# Designing a nanobody against a Streptomyces DUF4333 protein

This site on a Streptomyces DUF4333 domain-containing protein poses a mixed chemical problem. Nonpolar side chains from a helix and neighbouring strands lie among loops bearing glutamine, aspartates and exposed backbone. A binder has to cover the greasy surface while compensating the polar groups for any water it displaces.

Target sequence: MTTRNGHTVSKDKLADTVAERLAATTGQAKPDITCPEALEGKADATTRCTLTAADGSTLGVTVTVSAVDGDNVDFDIKADDTPTPAS

Starting nanobody: EVQLVESGGGLVQPGGSLRLSCAASDYTGIPLVMGWYRQAPGKGREFVAAINIDGRTKYADSVKGRFTISRDNSKNTVYLQMNSLRAEDTAVYYCAAFGLLYGASLYWGQGTQVTVSS

The predicted pose of the binder on its target:
């Protein structure tokens, strides 16, 4: 992942990256991902994004910077084990 | 249409074992999370175990050490090995799958009865 400024990944770019990675892993369509804030391009920086399903259920997604190589940032993306049903 | 079909329930003595299976039919791709929930009479549905696409697992405290969840992604099937069963494990067990198919959704099976009784 390449940051625009070499310092942070915008929340929208992060959400798109998470959506692309989850689609690739599952072999399914890109989900609706919302991330609450930009993520610092620094090892071990972490944030909690949310996957929202069409039925209103949600799944938390933890995103952690796993490596930084110049302007390139790698992420570890881990979905939660238990979704929250739609209310 | 996606369907989750549970099997392997039944009547068992305390201390016995059962193995539940749940296959997701008409499911394109691989569910991100699969799991098991249970509902005893007069109670709400409670979490039992879950397994992520990468193999990470989570268990309710009440079943740790006795139950083992596994999945076979080539068959979109999740399993629950239940050992050292107790009367309080008596419930309808529901398979659940969360995936990104059709804009992401949580799917439920119809349930399979597990009864632990002398």
């Amino acid at each position: 992942m390449t940051t625009r400024n070499g310092h942070t990944v915008s929340k929208d770019k992060l959400a798109d990256t998470v959506a692309e990675r989850l689609a690739a892993t599952t072999g399914q369509a890109k989900p609706d991902i919302t991330c609450p804030e930009a993520l610092e391009g620094k090892a071990d920086a972490t944030t909690r994004c949310t996957l929202t399903a069409a039925d209103g259920s949600t799944l938390g997604v933890t995103v952690t910077v796993s490596a930084v190589d110049g302007d390139n940032v790698d992420f570890d993306i881990k979905a939660d084990d238990t979704p929250t049903p739609a209310s | 249409e996606v369907q989750l079909v549970e099997s392997g329930g039944g009547l068992v003595q305390p201390g016995g074992s059962l193995r539940l299976s749940c296959a997701a039919s008409d499911y394109t791709g691989i569910p991100l999370v699969m799991g098991w929930y249970r509902q005893a009479p007069g109670k709400g549905r409670e979490f039992v175990a879950a397994i992520n696409i990468d193999g990470r697992t989570k268990y309710a405290d009440s079943v740790k050490g006795r139950f083992t969840i596994s999945r076979d992604n080539s068959k979109n099937t999740v399993y629950l090995q239940m050992n050292s069963l107790r009367a309080e494990d008596t419930a309808v067990y529901y398979c659940a799958a969360f995936g990104l198919l059709y804009g992401a959704s949580l799917y439920w099976g119809q349930g399979t009865q597990v009864t632990v009784s002398s």

All structures and changes in binding described here come from computation, not experiment. Numbering runs sequentially along each chain, with no antibody scheme. Each variant is built on and compared with the reference, the best design so far, which is initially the starting nanobody.

## 1. R56Q

In CDR2, binder R56 lies against target K78, despite their like charges, and hydrogen-bonds to the backbone of target A79. The interaction made by the R56Q variant is predicted to lose much of the reference's strength, so arginine stays.

The variant has no reliable bound model. Glutamine removes the charge clash, but arginine's reach and its positive charge near the target's aspartates may matter more.

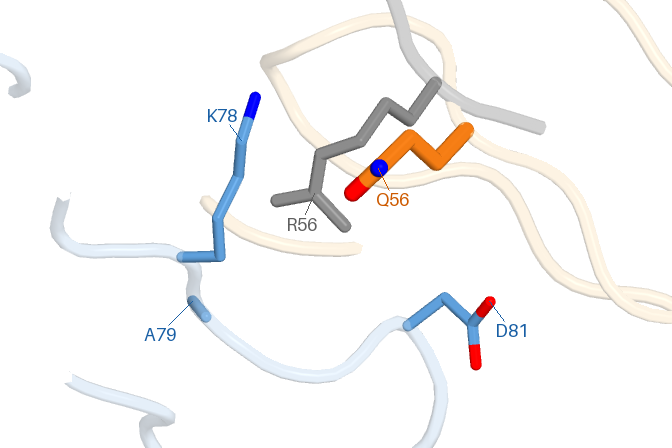
R56Q near target K78, A79 and D81, with the old side chain gray, the new one orange and target residues blue. Dashes in these pictures mark polar contacts in a single prediction; the text follows the consensus of the predictions, so the two can differ.

## 2. V33F + I53W + A104L

Binder V33 (CDR1) touches target D81, and binder I53 (CDR2) rests on target T25 and T26. Binder A104 (CDR3) meets target A53 and pairs its backbone with target A54. The sequence containing these changes is predicted to bind far more loosely and is dropped.

No dependable placement emerges. All three side chains grow, so crowding is plausible, but this variant cannot assign the blame.

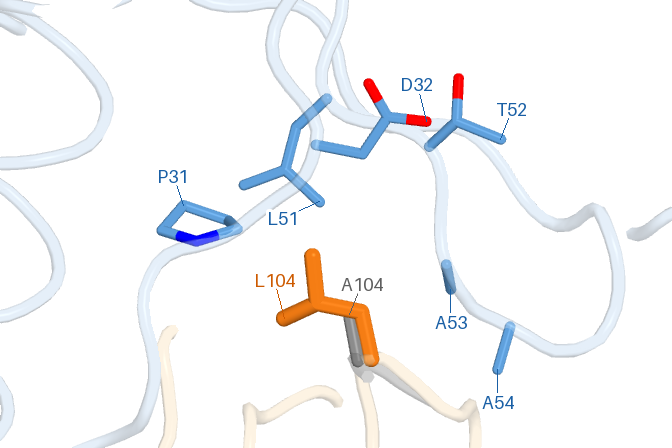
A104L with target residues including L51, T52, A53 and A54.

## 3. L32M

Binder L32, in CDR1, nestles among target T26, L59 and A79. The complex bearing L32M is likely much looser than the reference, which stands.

Its geometry is uncertain. Methionine is also hydrophobic, so its greater length and flexibility may be what suits this patch poorly.

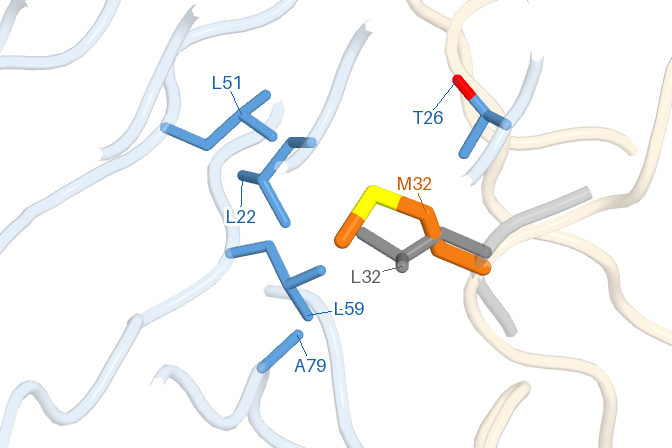
L32M among target L22, T26, L51, L59 and A79.

## 4. V33F

Here the valine at binder position 33, next to target D81, changes alone. When introduced into this binder, V33F is predicted to impair binding, and it is not kept.

The model gives no trustworthy contacts, but an aromatic ring may be too bulky here. The loss is smaller than in variant 2, suggesting that I53W, A104L or both add to the damage there.

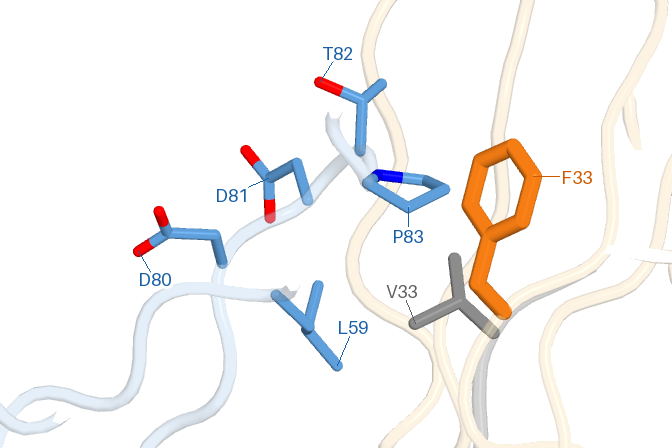
V33F beside target L59, D80, D81, T82 and P83.

## 5. L100P + S105D + L106I

In the binder's CDR3, L100 contacts target L22, T26, Q28 and P31, and its backbone hydrogen-bonds to that glutamine. Binder S105 grazes target A53 and D55, while binder L106 makes a backbone bond to target D55 and leans on target P83. Predicted affinity falls sharply, and the set is discarded.

With no settled complex to inspect, the causes stay entangled. Proline removes a backbone NH and shrinks a well-connected side chain, and the new aspartate could repel target D55.

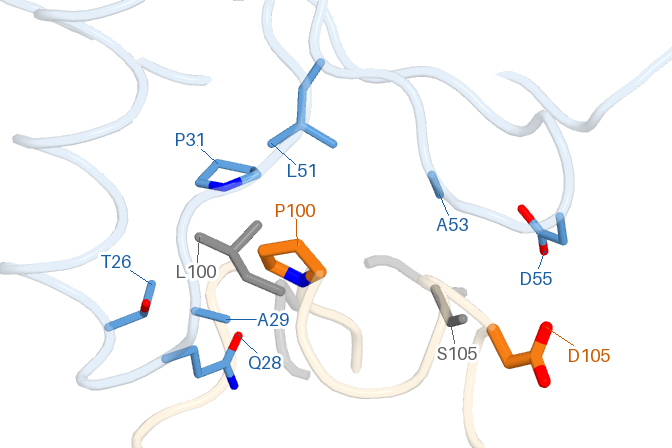
L100P and S105D with target residues including T26, Q28, P31, A53 and D55.

## 6. I53L

Binder I53 covers the target's helical T25 and T26. The modelled interaction of the I53L variant is far weaker than the reference's, so isoleucine remains.

The binder cannot be placed with confidence. Because the two residues are isomers, the loss probably reflects shape: branching next to the backbone may fit these threonines or steady CDR2.

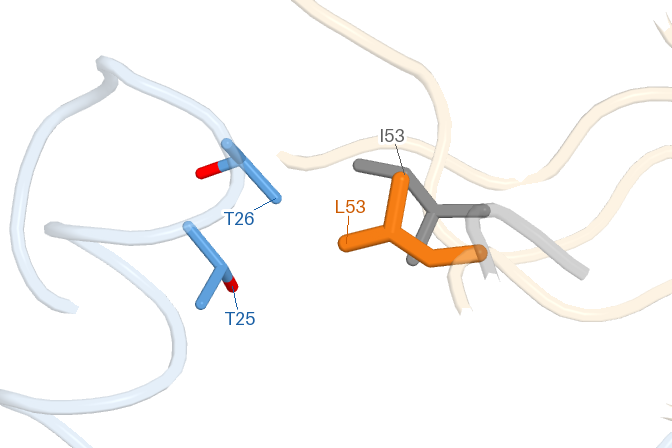
I53L beside target T25 and T26.

## 7. G99S

Binder G99, in CDR3, only brushes target Q28. The sequence containing G99S is predicted to bind much more tightly and becomes the reference.

Serine hydrogen-bonds to target Q28, and binder L101 now lies against that residue, while binder Y27 gives up its own bond to it. A small hydroxyl suits the glutamine's amide, and replacing glycine may also stiffen the loop.

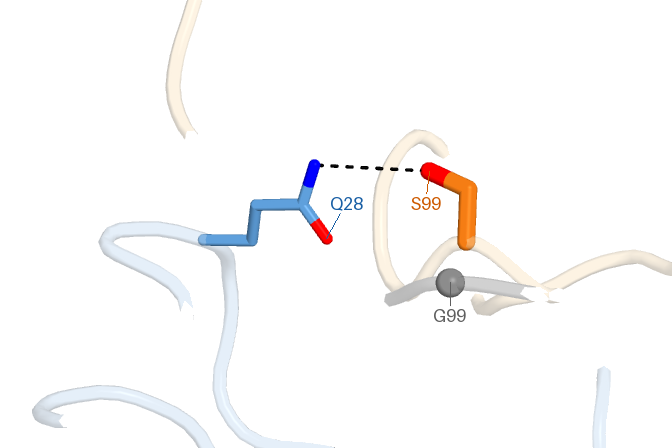
G99S beside target Q28.

## 8. G29Y + N52L + K58A

Binder G29 (CDR1) skims target T26, G27 and Q28. In CDR2, binder N52 hydrogen-bonds to target D81 and the backbone of target A79 and D80, and binder K58 lies against target D81. The complex with all three changes is likely far looser, and the reference holds.

No credible arrangement is found. Stripping two polar side chains from beside an acidic loop could be costly, as could a bulky tyrosine in place of glycine, but the effects are not separated.

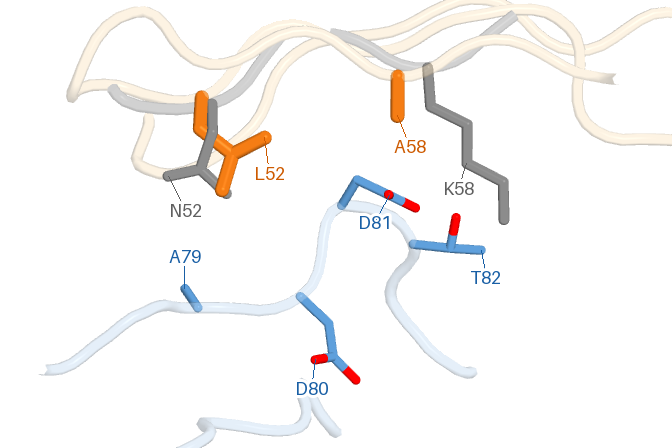
N52L and K58A with target A79, D80, D81 and T82.

## 9. L32P

Binder L32 sits against target T26, L59 and A79. L32P has essentially no effect on predicted binding and is not adopted.

Proline keeps target T26 and L59 but not A79. Binder V33 gains target L59, binder F98 gains target S57 and T58, and binder S99 loses its bond to target Q28. Neighbours seem able to compensate for a compact residue here, whereas the longer methionine is poorly tolerated.

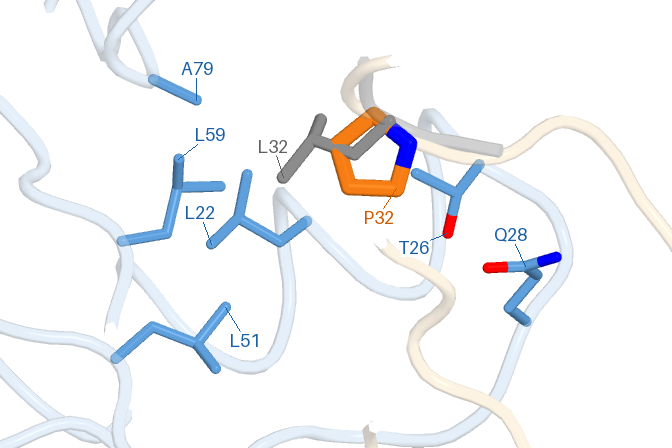
L32P with target residues including T26, L59 and A79.

## 10. P31E

Binder P31, in CDR1, makes only glancing contact with target Q28. Predicted affinity improves with P31E, and this variant becomes the reference.

The glutamate accepts a hydrogen bond from target Q28, a plausible source of the gain. However, the model loses the bond from binder S99 to that glutamine and a salt bridge between binder R56 and target D81, so the contacts explain the result only partly.

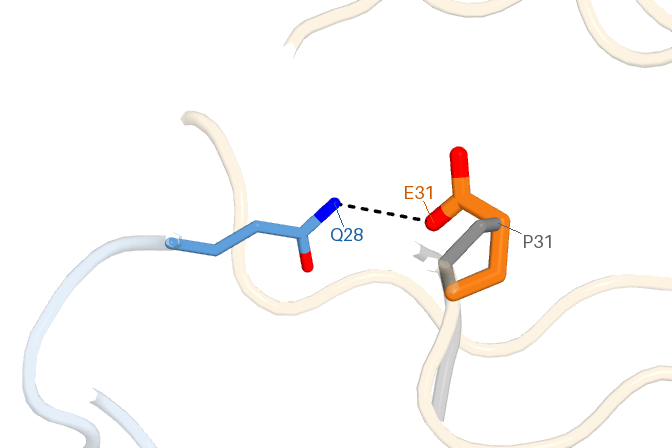
P31E beside target Q28.

## 11. L32I + N52R + K58S

Binder L32 occupies the patch around target T26, L59 and A79, binder N52 bonds to the target's A79–D81 stretch, and binder K58 adjoins target D81. This variant's interaction is predicted to lose considerable strength, and the changes are set aside.

The isoleucine keeps only target L59. The arginine meets target D81 and the A79 backbone but also presses against the like-charged target K78, while the serine hydrogen-bonds to target D81. Binder I30 and E31 lose their bonds to target T26 and Q28, respectively. The disturbance spans both loops, and no single change can be blamed.

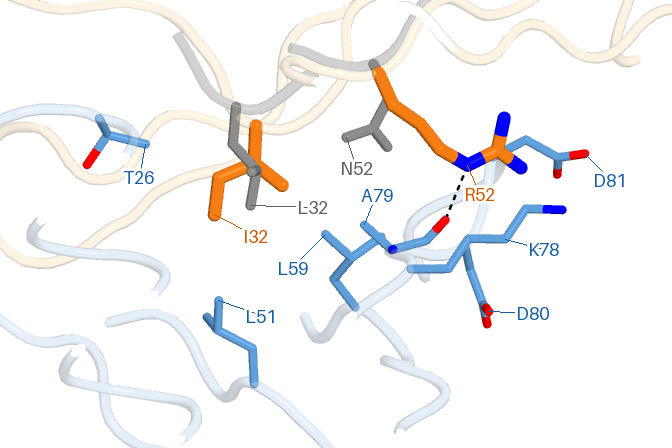
N52R and L32I with target residues including T26, L59, K78, A79 and D81.

## 12. N52R

This variant isolates the change at binder N52, whose amide bonds to target D81 and the backbone of target A79 and D80. The sequence containing N52R is expected to bind far more loosely, so asparagine stays.

Arginine forms a salt bridge with target D81 and keeps the A79 bond, but loses D80 and approaches target K78. Binder R56 loses its hold on target K78 and A79, and binder F47 leaves target T82. The long cation seems to displace its neighbour at a cost the salt bridge cannot repay.

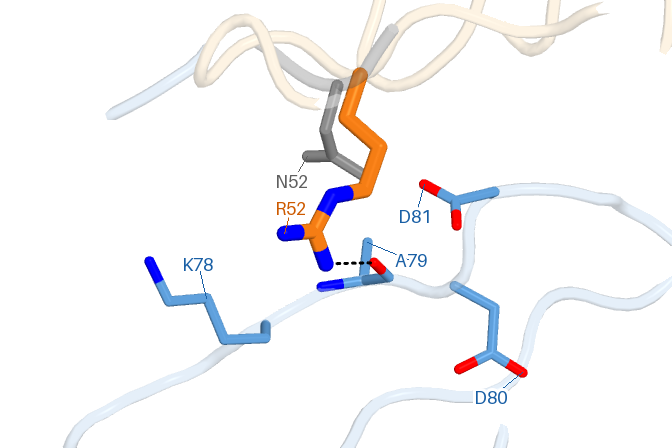
N52R with target K78, A79, D80 and D81.

## 13. I30P

Binder I30, in CDR1, shares a backbone-to-backbone hydrogen bond with target T26. The complex bearing I30P is likely much looser, and the reference is unchanged.

The bound structure is too uncertain to read. Proline lacks an amide hydrogen and restricts the chain's angles, either of which could spoil that pairing.

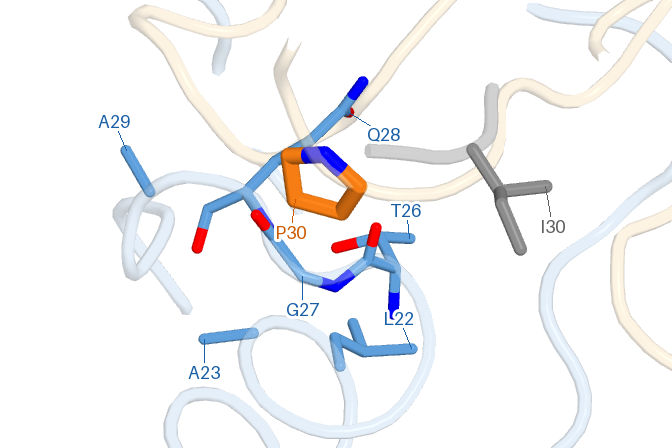
I30P laid onto the earlier design's pose, with target residues including T26, G27 and Q28.

## 14. L100Y

Binder L100 fits among target L22, T26, Q28 and P31, with a backbone bond to the glutamine. When introduced, L100Y severely impairs predicted binding and is rejected.

Tyrosine hydrogen-bonds to target T26 and the A29 backbone and reaches target L51, but loses target L22 and the backbone bond. Binder T28 and E31 also lose their bonds to target Q28, although binder I30 gains one. The new polar contacts apparently do not make up for leucine's nonpolar fit.

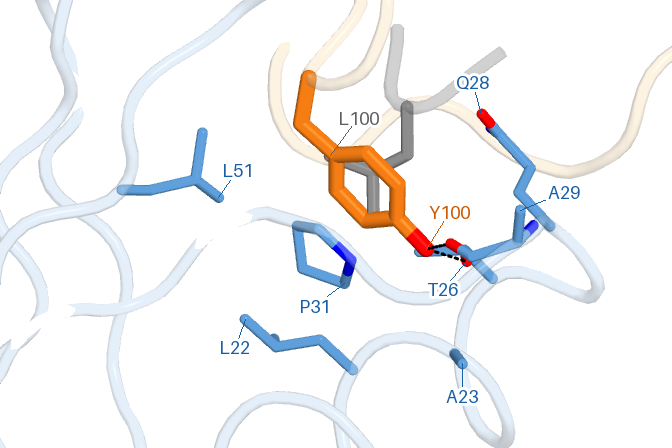
L100Y with target residues including L22, T26, Q28, A29, P31 and L51.

## 15. Y27T + E31P + V33I

All three positions are in the binder's CDR1. Y27 now has no steady partner, E31 hydrogen-bonds to target Q28, and V33 touches target D81. Predicted affinity improves, and all three changes enter the reference, restoring the original proline.

The threonine and proline only graze target Q28. Isoleucine keeps target D81 and adds L59, and binder R56 regains its salt bridge with target D81, while binder A50 loses touch with that aspartate. One extra carbon may fill space that phenylalanine overfills, though the gain belongs to the set. The glutamate's bond is evidently dispensable in this setting.

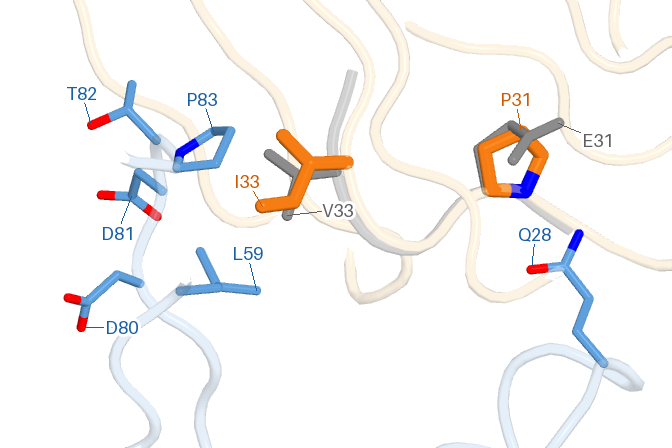
V33I and E31P with target residues including Q28, L59 and D81.

## 16. L100K

In this reference, binder L100 contacts target L22, T26 and P31 and keeps its backbone bond to target Q28. The L100K interaction is computed to be far weaker, so leucine remains.

No firm binding mode results. Burying a charge on this largely nonpolar surface is probably costly. Together with the tyrosine result, this suggests a need for both leucine's shape and its hydrophobicity.

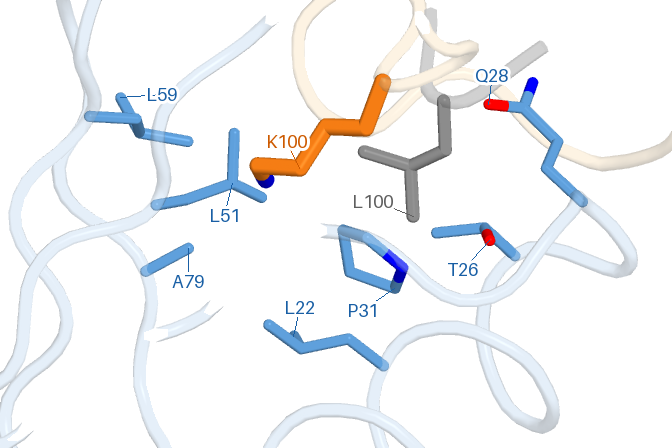
L100K with target residues including L22, T26, Q28 and P31.

## 17. K58G + G103H + S105L

Binder K58 adjoins target D81. In CDR3, binder G103 pairs its backbone with target A54, and binder S105 rests against target D55. The sequence containing these changes is predicted to bind much more loosely and is not carried forward.

Its contacts cannot be determined reliably. Histidine might disrupt the backbone pairing, leucine is a poor neighbour for aspartate, and glycine removes lysine's contact, but none is tested alone.

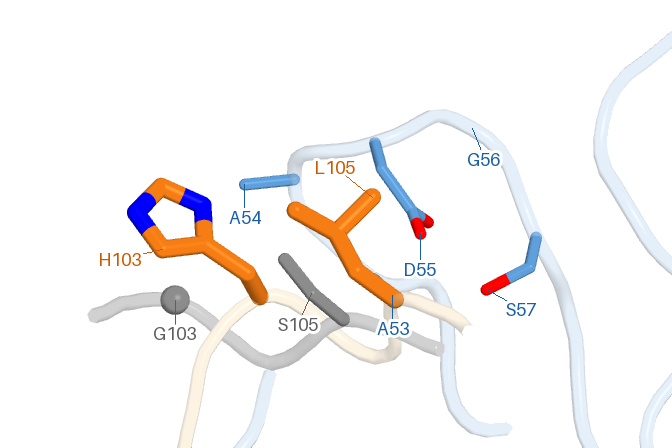
G103H and S105L laid onto the earlier design's pose, with target residues A53 through S57.

## 18. T57R

Binder T57, in CDR2, is at the margin of target D81. The complex bearing T57R is likely about as tight as the reference, which is retained.

Arginine finds no lasting partner and probably faces solvent. Binder L32 loses target A79 and binder N52 loses its bond to target D81, with no evident cost.

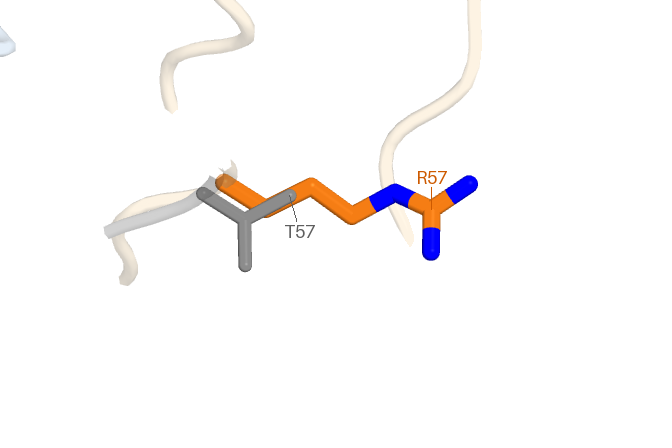
T57R, with no target residue close enough to be drawn.

## 19. T28I

Binder T28, in CDR1, hydrogen-bonds through its backbone to target Q28. T28I is predicted to impair binding, so threonine stays.

Isoleucine makes only fleeting contact with the glutamine, and binder I30 trades its backbone bond with target T26 for one with target Q28. Binder L32 and N52 lose the same contacts as in variant 18, where no cost appears, so a shift in the CDR1 backbone is the likelier cause.

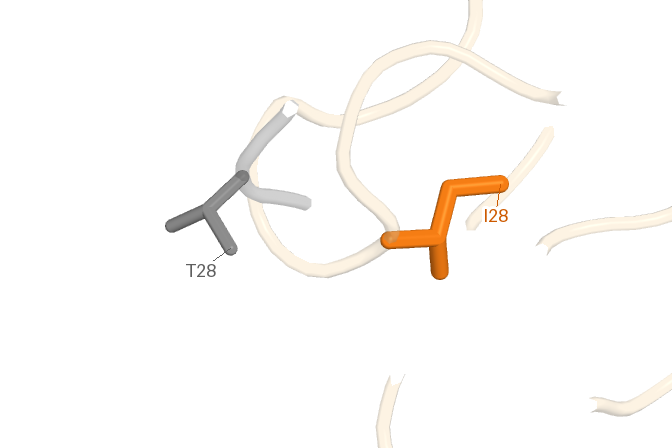
T28I with the old binder laid onto the new pose and no target residue close enough to be drawn.

## The resulting design

The best design overall is variant 15, which differs from the start by Y27T + G99S + V33I. It is predicted to bind far better than the starting nanobody, and its interface is modelled with confidence.

Final sequence: EVQLVESGGGLVQPGGSLRLSCAASDTTGIPLIMGWYRQAPGKGREFVAAINIDGRTKYADSVKGRFTISRDNSKNTVYLQMNSLRAEDTAVYYCAAFSLLYGASLYWGQGTQVTVSS

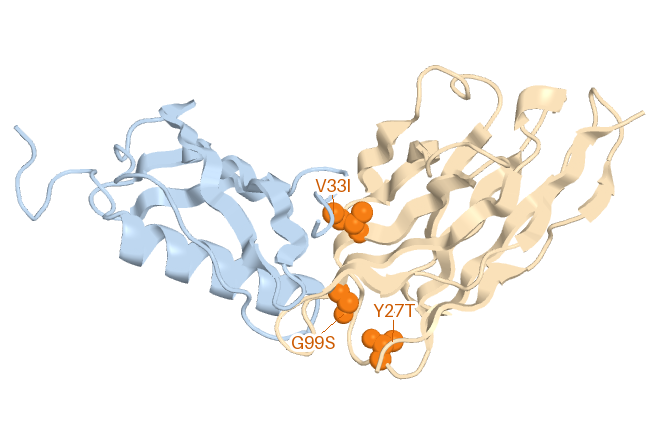
The whole final complex, with the target pale blue, the binder pale orange and side chains that differ from the start as orange spheres.

## What this target wants from a binder

The predictions favor closely fitted aliphatic side chains on the target's helix and strands: leucine at binder 100 against target L22, T26 and P31, and isoleucine at binder 53 against target T25 and T26. Binder 32 suits leucine or proline, and binder 33 a modest branched residue. Binder F98, never varied, covers target L51, A53, L59 and P83.

Around target Q28, they favor threonine at binder 28, serine at binder 99 and an undisturbed backbone at binder 30. The serine brings the largest single gain, although its hydrogen bond is absent from the final model, so loop shape may be the lasting benefit. Binder G103, A104 and L106 make backbone bonds to target A54 and D55, but are changed only in combinations.

Along target K78–D81, the preferred arrangement is a short amide at binder 52 and arginine at binder 56. The changes to avoid are arginine at binder 52, glutamine at 56, proline at 30, methionine at 32, phenylalanine at 33, leucine at 53, isoleucine at 28, and tyrosine or lysine at 100. In these models, an added hydrogen bond or salt bridge does not pay when it disturbs the fit around it.